Interviewer: The target is a helix-turn-helix domain protein from Niastella: MDSQKYTQLLEQFGKRFKQVRKEKGKTQLDIEVATGINNGDISRIENGKTNIEFITIAKLAEVLDVEMVELFHFETSISKKEKGSVQVNRTAKKKE

The starting antibody, numbered sequentially along each chain, is: VH: QVQLVQSGAEVKKPGSSVKVSCKASGGRFSSRSISWVRQAPGQGLEWMGGILLIADRANYAQKFQGRVTITADESTSTAYMELSSLRSEDTAVYYCARLWRYTRGRDGIWGQGTMVTVSS VL: DIQMTQSPSTLSASVGDRVTITCRASRDIRNDLAWYQQKPGKAPKLLIYLASRLQSGVPSRFSGSGSGTEFTLTISSLQPDDFATYYCQQNFNFPSITFGGGTKVEIK

The predicted pose of the binder on its target:
């Protein structure tokens, strides 16, 4: 298993999720209260320590009031290598 | 185009309960939340609570905590709001809504409102 | 909870007037603010989202500005169809939502 490849991806997702959470002014506890997702699990997600179920990602997007695609606005090793062959137009969906 | 269609007007006695329904017409719930907002005659808009449809978890305004229950049935695309221990000051029009959220598109959709009158 | 304070509660104006309504949040809500218009017997209608973005189908005489704690809705030239009650709504601490108390715009 190429655990370093997957660890970097999970860390990038966790960092992006944390960024969006902070932009929305929410603590990890706020998300637990609203969704029932354990605060410790949220912390592990943010730190890239766990593989995330798809439905959990959907719940996180729901409570943050963003489209799921917003949680994937980060670059991967694969995306960086193929940047010149794949064009993805991004528009701001929220004010920063 | 999705529309929110609410149940009809109700007249209730003090101390009873009312349950108002809100059905998404023209599709399934596409929003991840439904809110309930009431408006007493001549008064402003008052958020009562809402439900996160994916998390299946209701959240309530503190004023209504303990008296309001919000649920949803995804199979019928219908949300419900039940208010218990009714008093005369609960006389109001009750709206379900997909209130504006951070993302554009299908938000800002309101039901037609349900008049609930509480009188002896 | 975030408190939203709207002012004035009522204003009288004539057709053609420039109308400004204000909304103050009890804490920084960034630009997570919407404006609604409501006419008697009708559900509210979304006018402005993200503090300054005009909803599709809303006349360009409506505009919104502000960020943080201070927000304004402006009607550049009041029309007969604009006599209504206007509400601000914060979405910053979603799923908790708060409306302002409303501003009724009446014919002078």

Designer: Every structure here, and every gain, loss or tie in binding, is computed rather than measured.

Interviewer: Is heavy T103I predicted to be favourable or unfavourable for binding?

Designer: Unfavourable. Heavy T103, in CDR-H3, rests against target V66. Isoleucine is larger and lacks the hydroxyl, so it may fit poorly, but the variant has no reliable pose to confirm that.

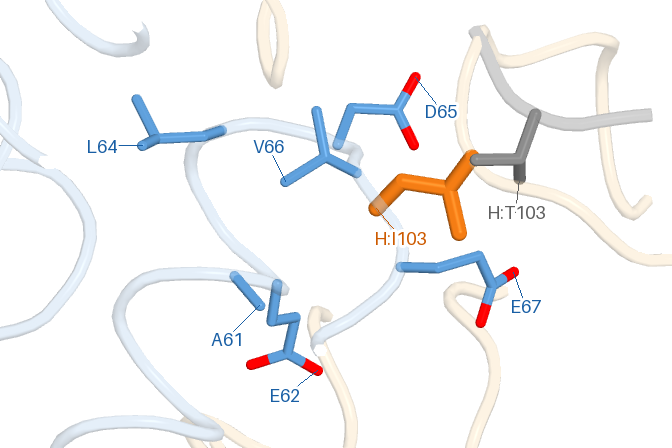
Heavy T103I overlaid on the parent's pose near target D65, V66 and E67, with the old side chain gray, the new orange and target residues blue. These views use one predicted model apiece and draw its polar contacts as dashes; the text goes by what most predictions agree on, which may be fewer bonds.

Interviewer: Is heavy L52K with light P95V expected to bind worse?

Designer: Yes, worse. Heavy L52, in CDR-H2, nestles against target A34, E62 and V63, and light P95, in CDR-L3, also meets A34. Adding charge there or loosening the proline's loop could hurt, though the pose is uncertain.

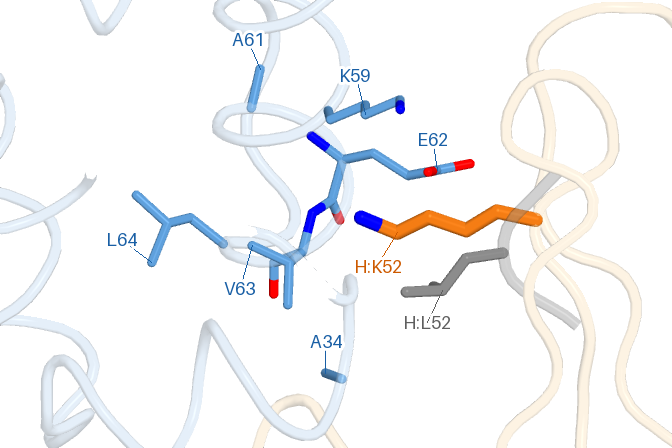
Heavy L52K overlaid on the parent's pose near target A34, E62 and V63.

Interviewer: Is heavy L53F harmful or helpful to the modelled complex?

Designer: Neither; roughly neutral, so the parent sequence stays. Both residues hydrogen-bond to target E62 through their backbone, which probably explains the tolerance.

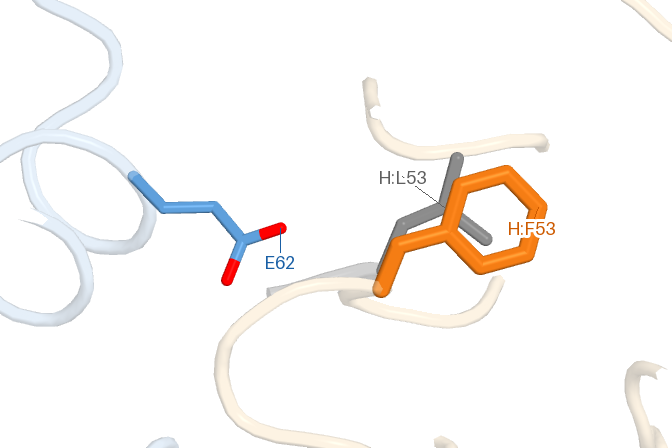
Heavy L53F beside target E62.

Interviewer: Are light R30T and F94Y together favourable?

Designer: They are predicted to be unfavourable. Light R30, in CDR-L1, bonds to the backbone of target E23. Light F94 lies against target V63 and D65, its backbone bonding to K26. Threonine shortens one side chain and tyrosine adds a hydroxyl to the other; without a dependable pose, either could be responsible.

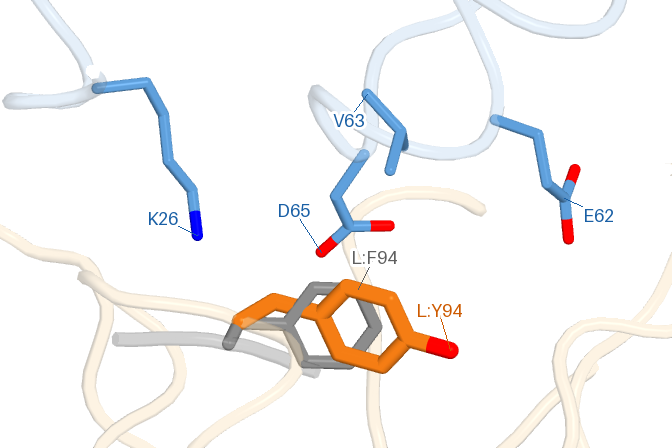
Light F94Y near target K26, V63 and D65.

Interviewer: Will heavy L52A with L53W bind worse?

Designer: Yes, the prediction is worse. Alanine removes much of the side chain touching target A34, E62 and V63, while tryptophan adds bulk next to a backbone bond with E62. The new arrangement is unresolved.

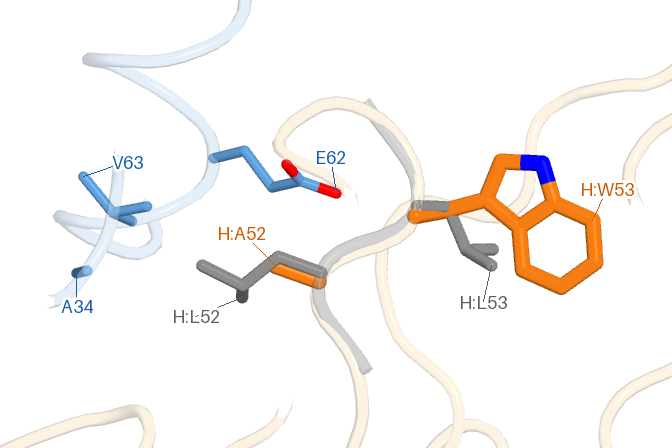
Heavy L52A and L53W near target A34, E62 and V63.

Interviewer: Do heavy R57N and light F94V harm or help?

Designer: They are computed to harm. Heavy R57 runs along target A34 and T35 and bonds to the backbone of V33. Asparagine may not reach, and valine loses the ring covering target V63, but no trustworthy pose tests either idea.

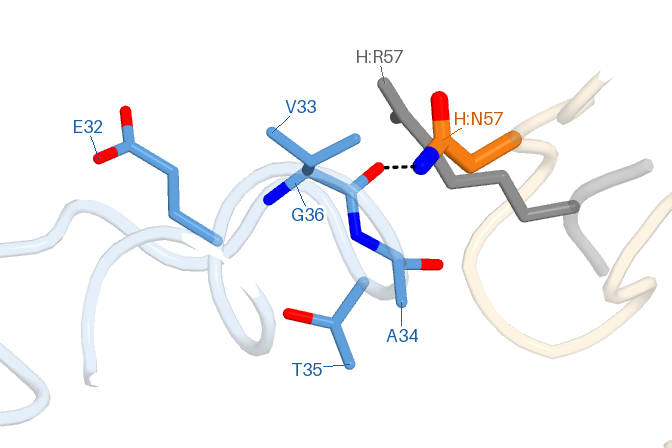
Heavy R57N near target V33, A34 and T35.

Interviewer: Is heavy L52V with light F92S favourable for predicted binding?

Designer: Strongly unfavourable. Light F92 lies over target K24 and G25. Shrinking both it and heavy L52 plausibly strips packing from two patches at once, though the variant cannot be placed with confidence.

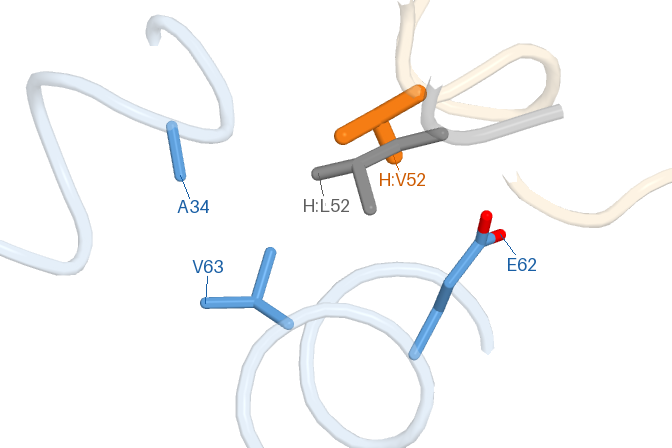
Heavy L52V near target A34, E62 and V63.

Interviewer: Should we expect weaker binding from heavy I54P with light F94I?

Designer: Yes, far weaker. Heavy I54 sits against the target helix at A58, K59 and E62, with a backbone bond to E62. Proline has no amide hydrogen to donate, and light F94I removes an aromatic ring. Both are suspects, as the pose is doubtful.

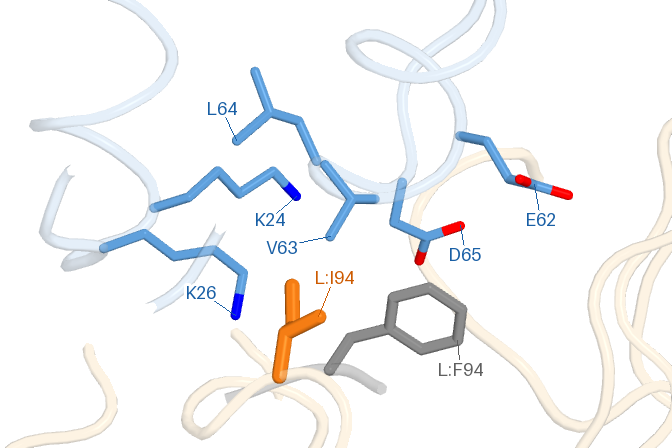
Light F94I overlaid on the parent's pose near target K26, V63 and D65.

Interviewer: Is heavy R32N harmful or helpful?

Designer: Neither; it models as neutral and is not kept. Heavy R32, in CDR-H1, forms a salt bridge with target E67 and bonds to the backbone of V66. Asparagine makes no lasting contact, and light R30 also loses its bond to target E23. These links appear dispensable.

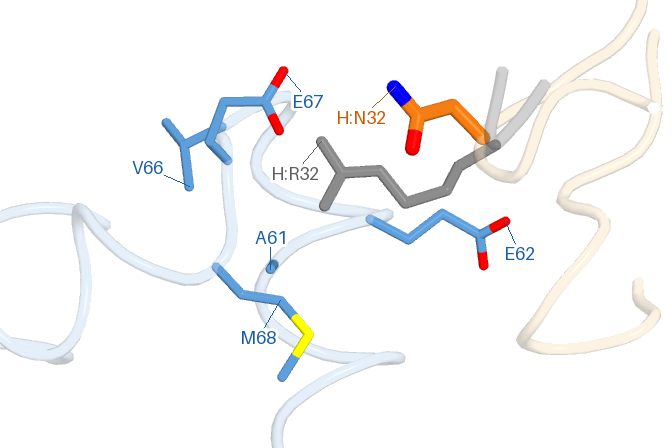
Heavy R32N near target V66 and E67.

Interviewer: Are heavy L52H and Y102E favourable or unfavourable?

Designer: Unfavourable, by prediction. Heavy Y102 leans on target K24 and bonds through its backbone to D65. Glutamate could repel that aspartate, and histidine may be too polar for the leucine's site. With no settled pose, this remains inference.

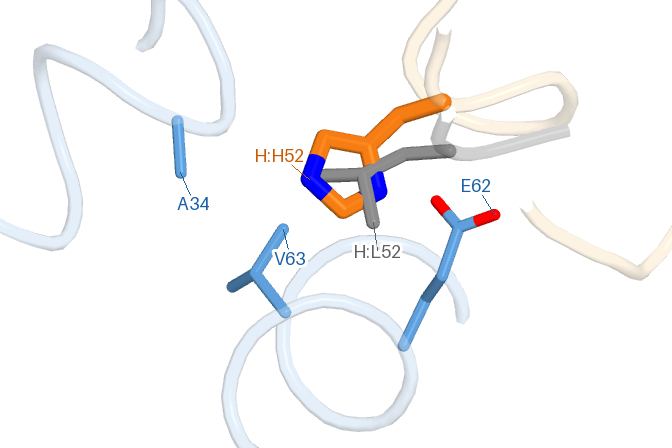
Heavy L52H near target A34, E62 and V63.

Interviewer: Is heavy W100K with Y102N going to bind worse?

Designer: No, it is predicted to bind better, and it becomes the parent sequence. Heavy 100 makes no consistent target contact before or after. Heavy N102 gives up target K24 but keeps the backbone bond to D65 and now rests against it. Light F92 gains a backbone bond to target K26.

Meanwhile, heavy R32 loses its salt bridge, heavy L52 its contact with target A34, and heavy L53 its bond to target E62. This mixed exchange does not clearly explain the gain.

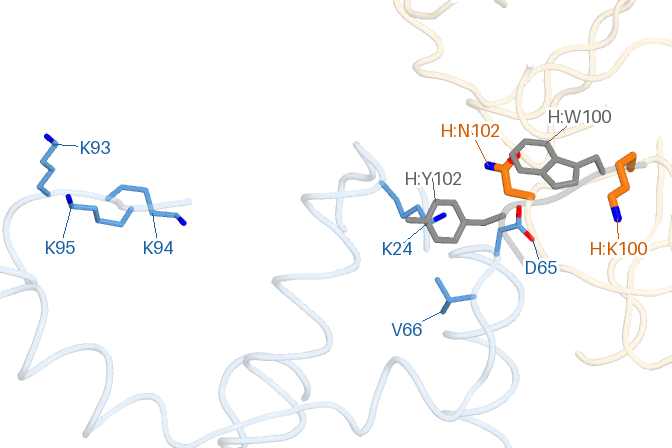
Heavy Y102N and W100K with target K24, D65 and V66.

Interviewer: Do heavy S33A and light N93S harm or help the complex?

Designer: They help in the model, and both carry forward. Heavy S33 only grazes target E62, and alanine has no stable contact; light 93 just brushes target K26 either way. Relative to the parent sequence, target D65 gains a salt bridge from heavy R101 and a hydrogen bond from light N91, so the effect may be indirect.

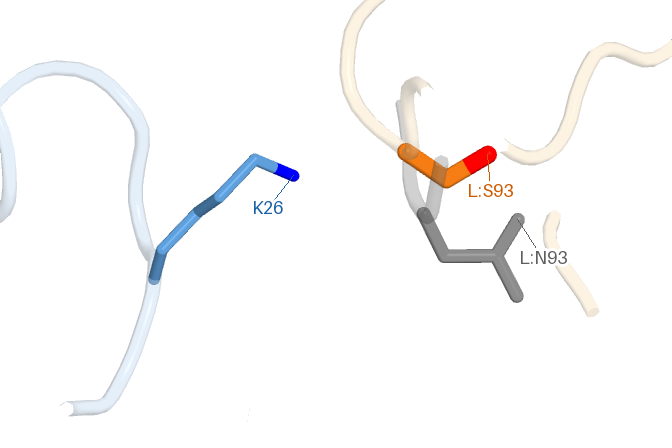
Light N93S beside target K26.

Interviewer: Is the reversion heavy N102Y favourable?

Designer: It looks neutral for predicted binding, so asparagine stays. Tyrosine trades the backbone bond to target D65 for packing against it, and heavy L52 picks up target V63. This hints that heavy W100K mattered more in the earlier pair, although the background has since changed.

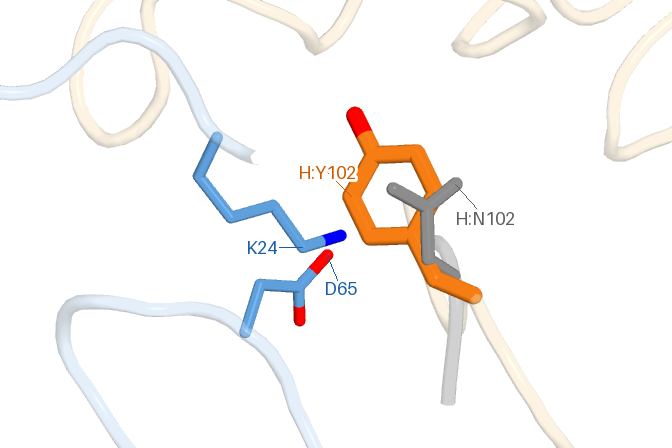
Heavy N102Y near target K24 and D65.

Interviewer: Is heavy L52Q with L53F expected to bind worse?

Designer: Yes, worse. Glutamine keeps target E62 but loses A34, and heavy A55 slips off target T35. Heavy F53 retains the backbone bond to E62 and was neutral alone in an earlier background, so suspicion falls on losing the leucine.

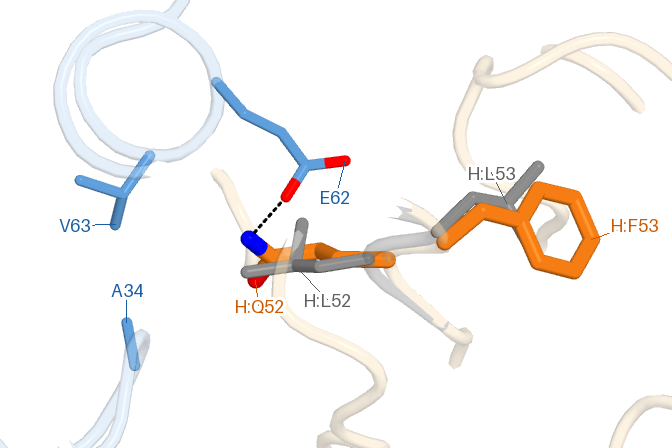
Heavy L52Q and L53F near target A34, E62 and V63.

Interviewer: Is heavy T103Y harmful or helpful?

Designer: Harmful, as computed. Tyrosine keeps threonine's contacts with target D65, V66 and E67 and even adds a hydrogen bond to E62, so contacts don't explain it. Since isoleucine also fared worse, this position may prefer something small.

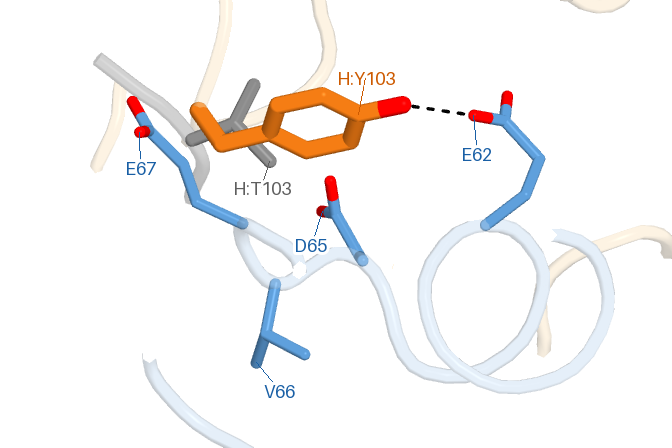
Heavy T103Y near target E62, D65, V66 and E67.

Interviewer: Is heavy R101S favourable or unfavourable?

Designer: Favourable in the prediction, and it is kept. Arginine lies against target D65 and forms a salt bridge with it; serine makes a hydrogen bond instead. In the resulting complex, heavy R106 supplies a salt bridge to D65, so the smaller side chain may leave room for another partner.

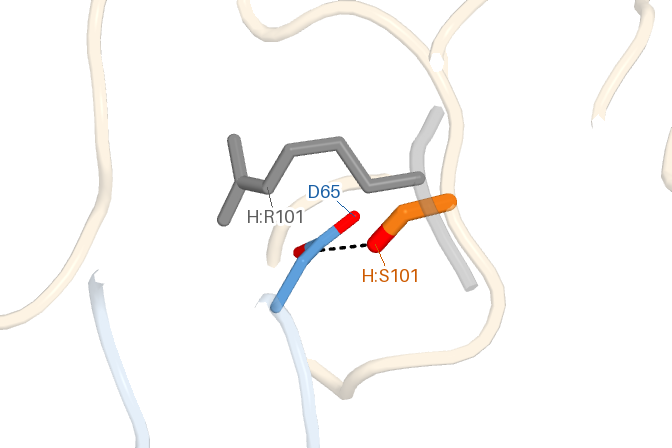
Heavy R101S beside target D65.

Interviewer: Which design is best overall?

Designer: The one carrying heavy S33A, W100K, R101S and Y102N with light N93S. It has a confidently modelled interface and is predicted to bind far better than the start: VH: QVQLVQSGAEVKKPGSSVKVSCKASGGRFSSRAISWVRQAPGQGLEWMGGILLIADRANYAQKFQGRVTITADESTSTAYMELSSLRSEDTAVYYCARLKSNTRGRDGIWGQGTMVTVSS VL: DIQMTQSPSTLSASVGDRVTITCRASRDIRNDLAWYQQKPGKAPKLLIYLASRLQSGVPSRFSGSGSGTEFTLTISSLQPDDFATYYCQQNFSFPSITFGGGTKVEIK

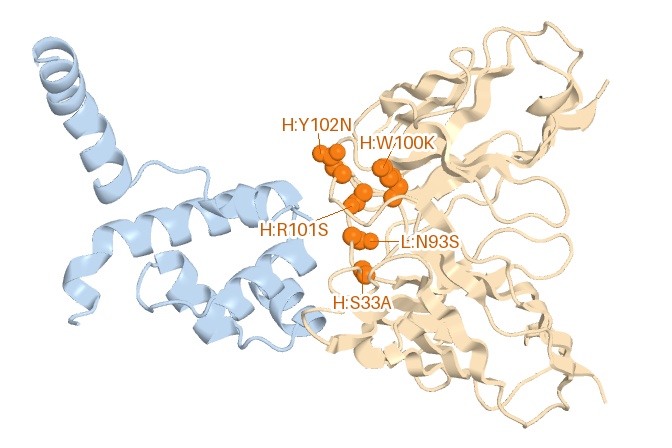
The final complex, with the target pale blue, the binder pale orange and side chains that differ from the start as orange spheres.

Interviewer: What does this target want from a binder?

Designer: The predictions favour two anchors. Target E62, on a helix, takes backbone hydrogen bonds from heavy L53, I54 and A55. Target D65, in a loop, takes polar partners: heavy S101, heavy R106 and light N91.

Around these, they favour hydrophobic side chains: heavy L52 and light P95 at target A34, heavy I54 along A58 and K59, and the rings of light F92 and F94 over K24, G25 and V63. Heavy R57 provides reach to the backbone of target V33. These positions were only changed in paired edits, or not at all, so their individual importance is uncertain.

Heavy R32 can become asparagine, heavy 53 accepts phenylalanine, and heavy 102 takes asparagine or tyrosine. The predictions argue against enlarging heavy T103 and, more tentatively, against replacing heavy L52 or light F94 or putting proline at heavy 54.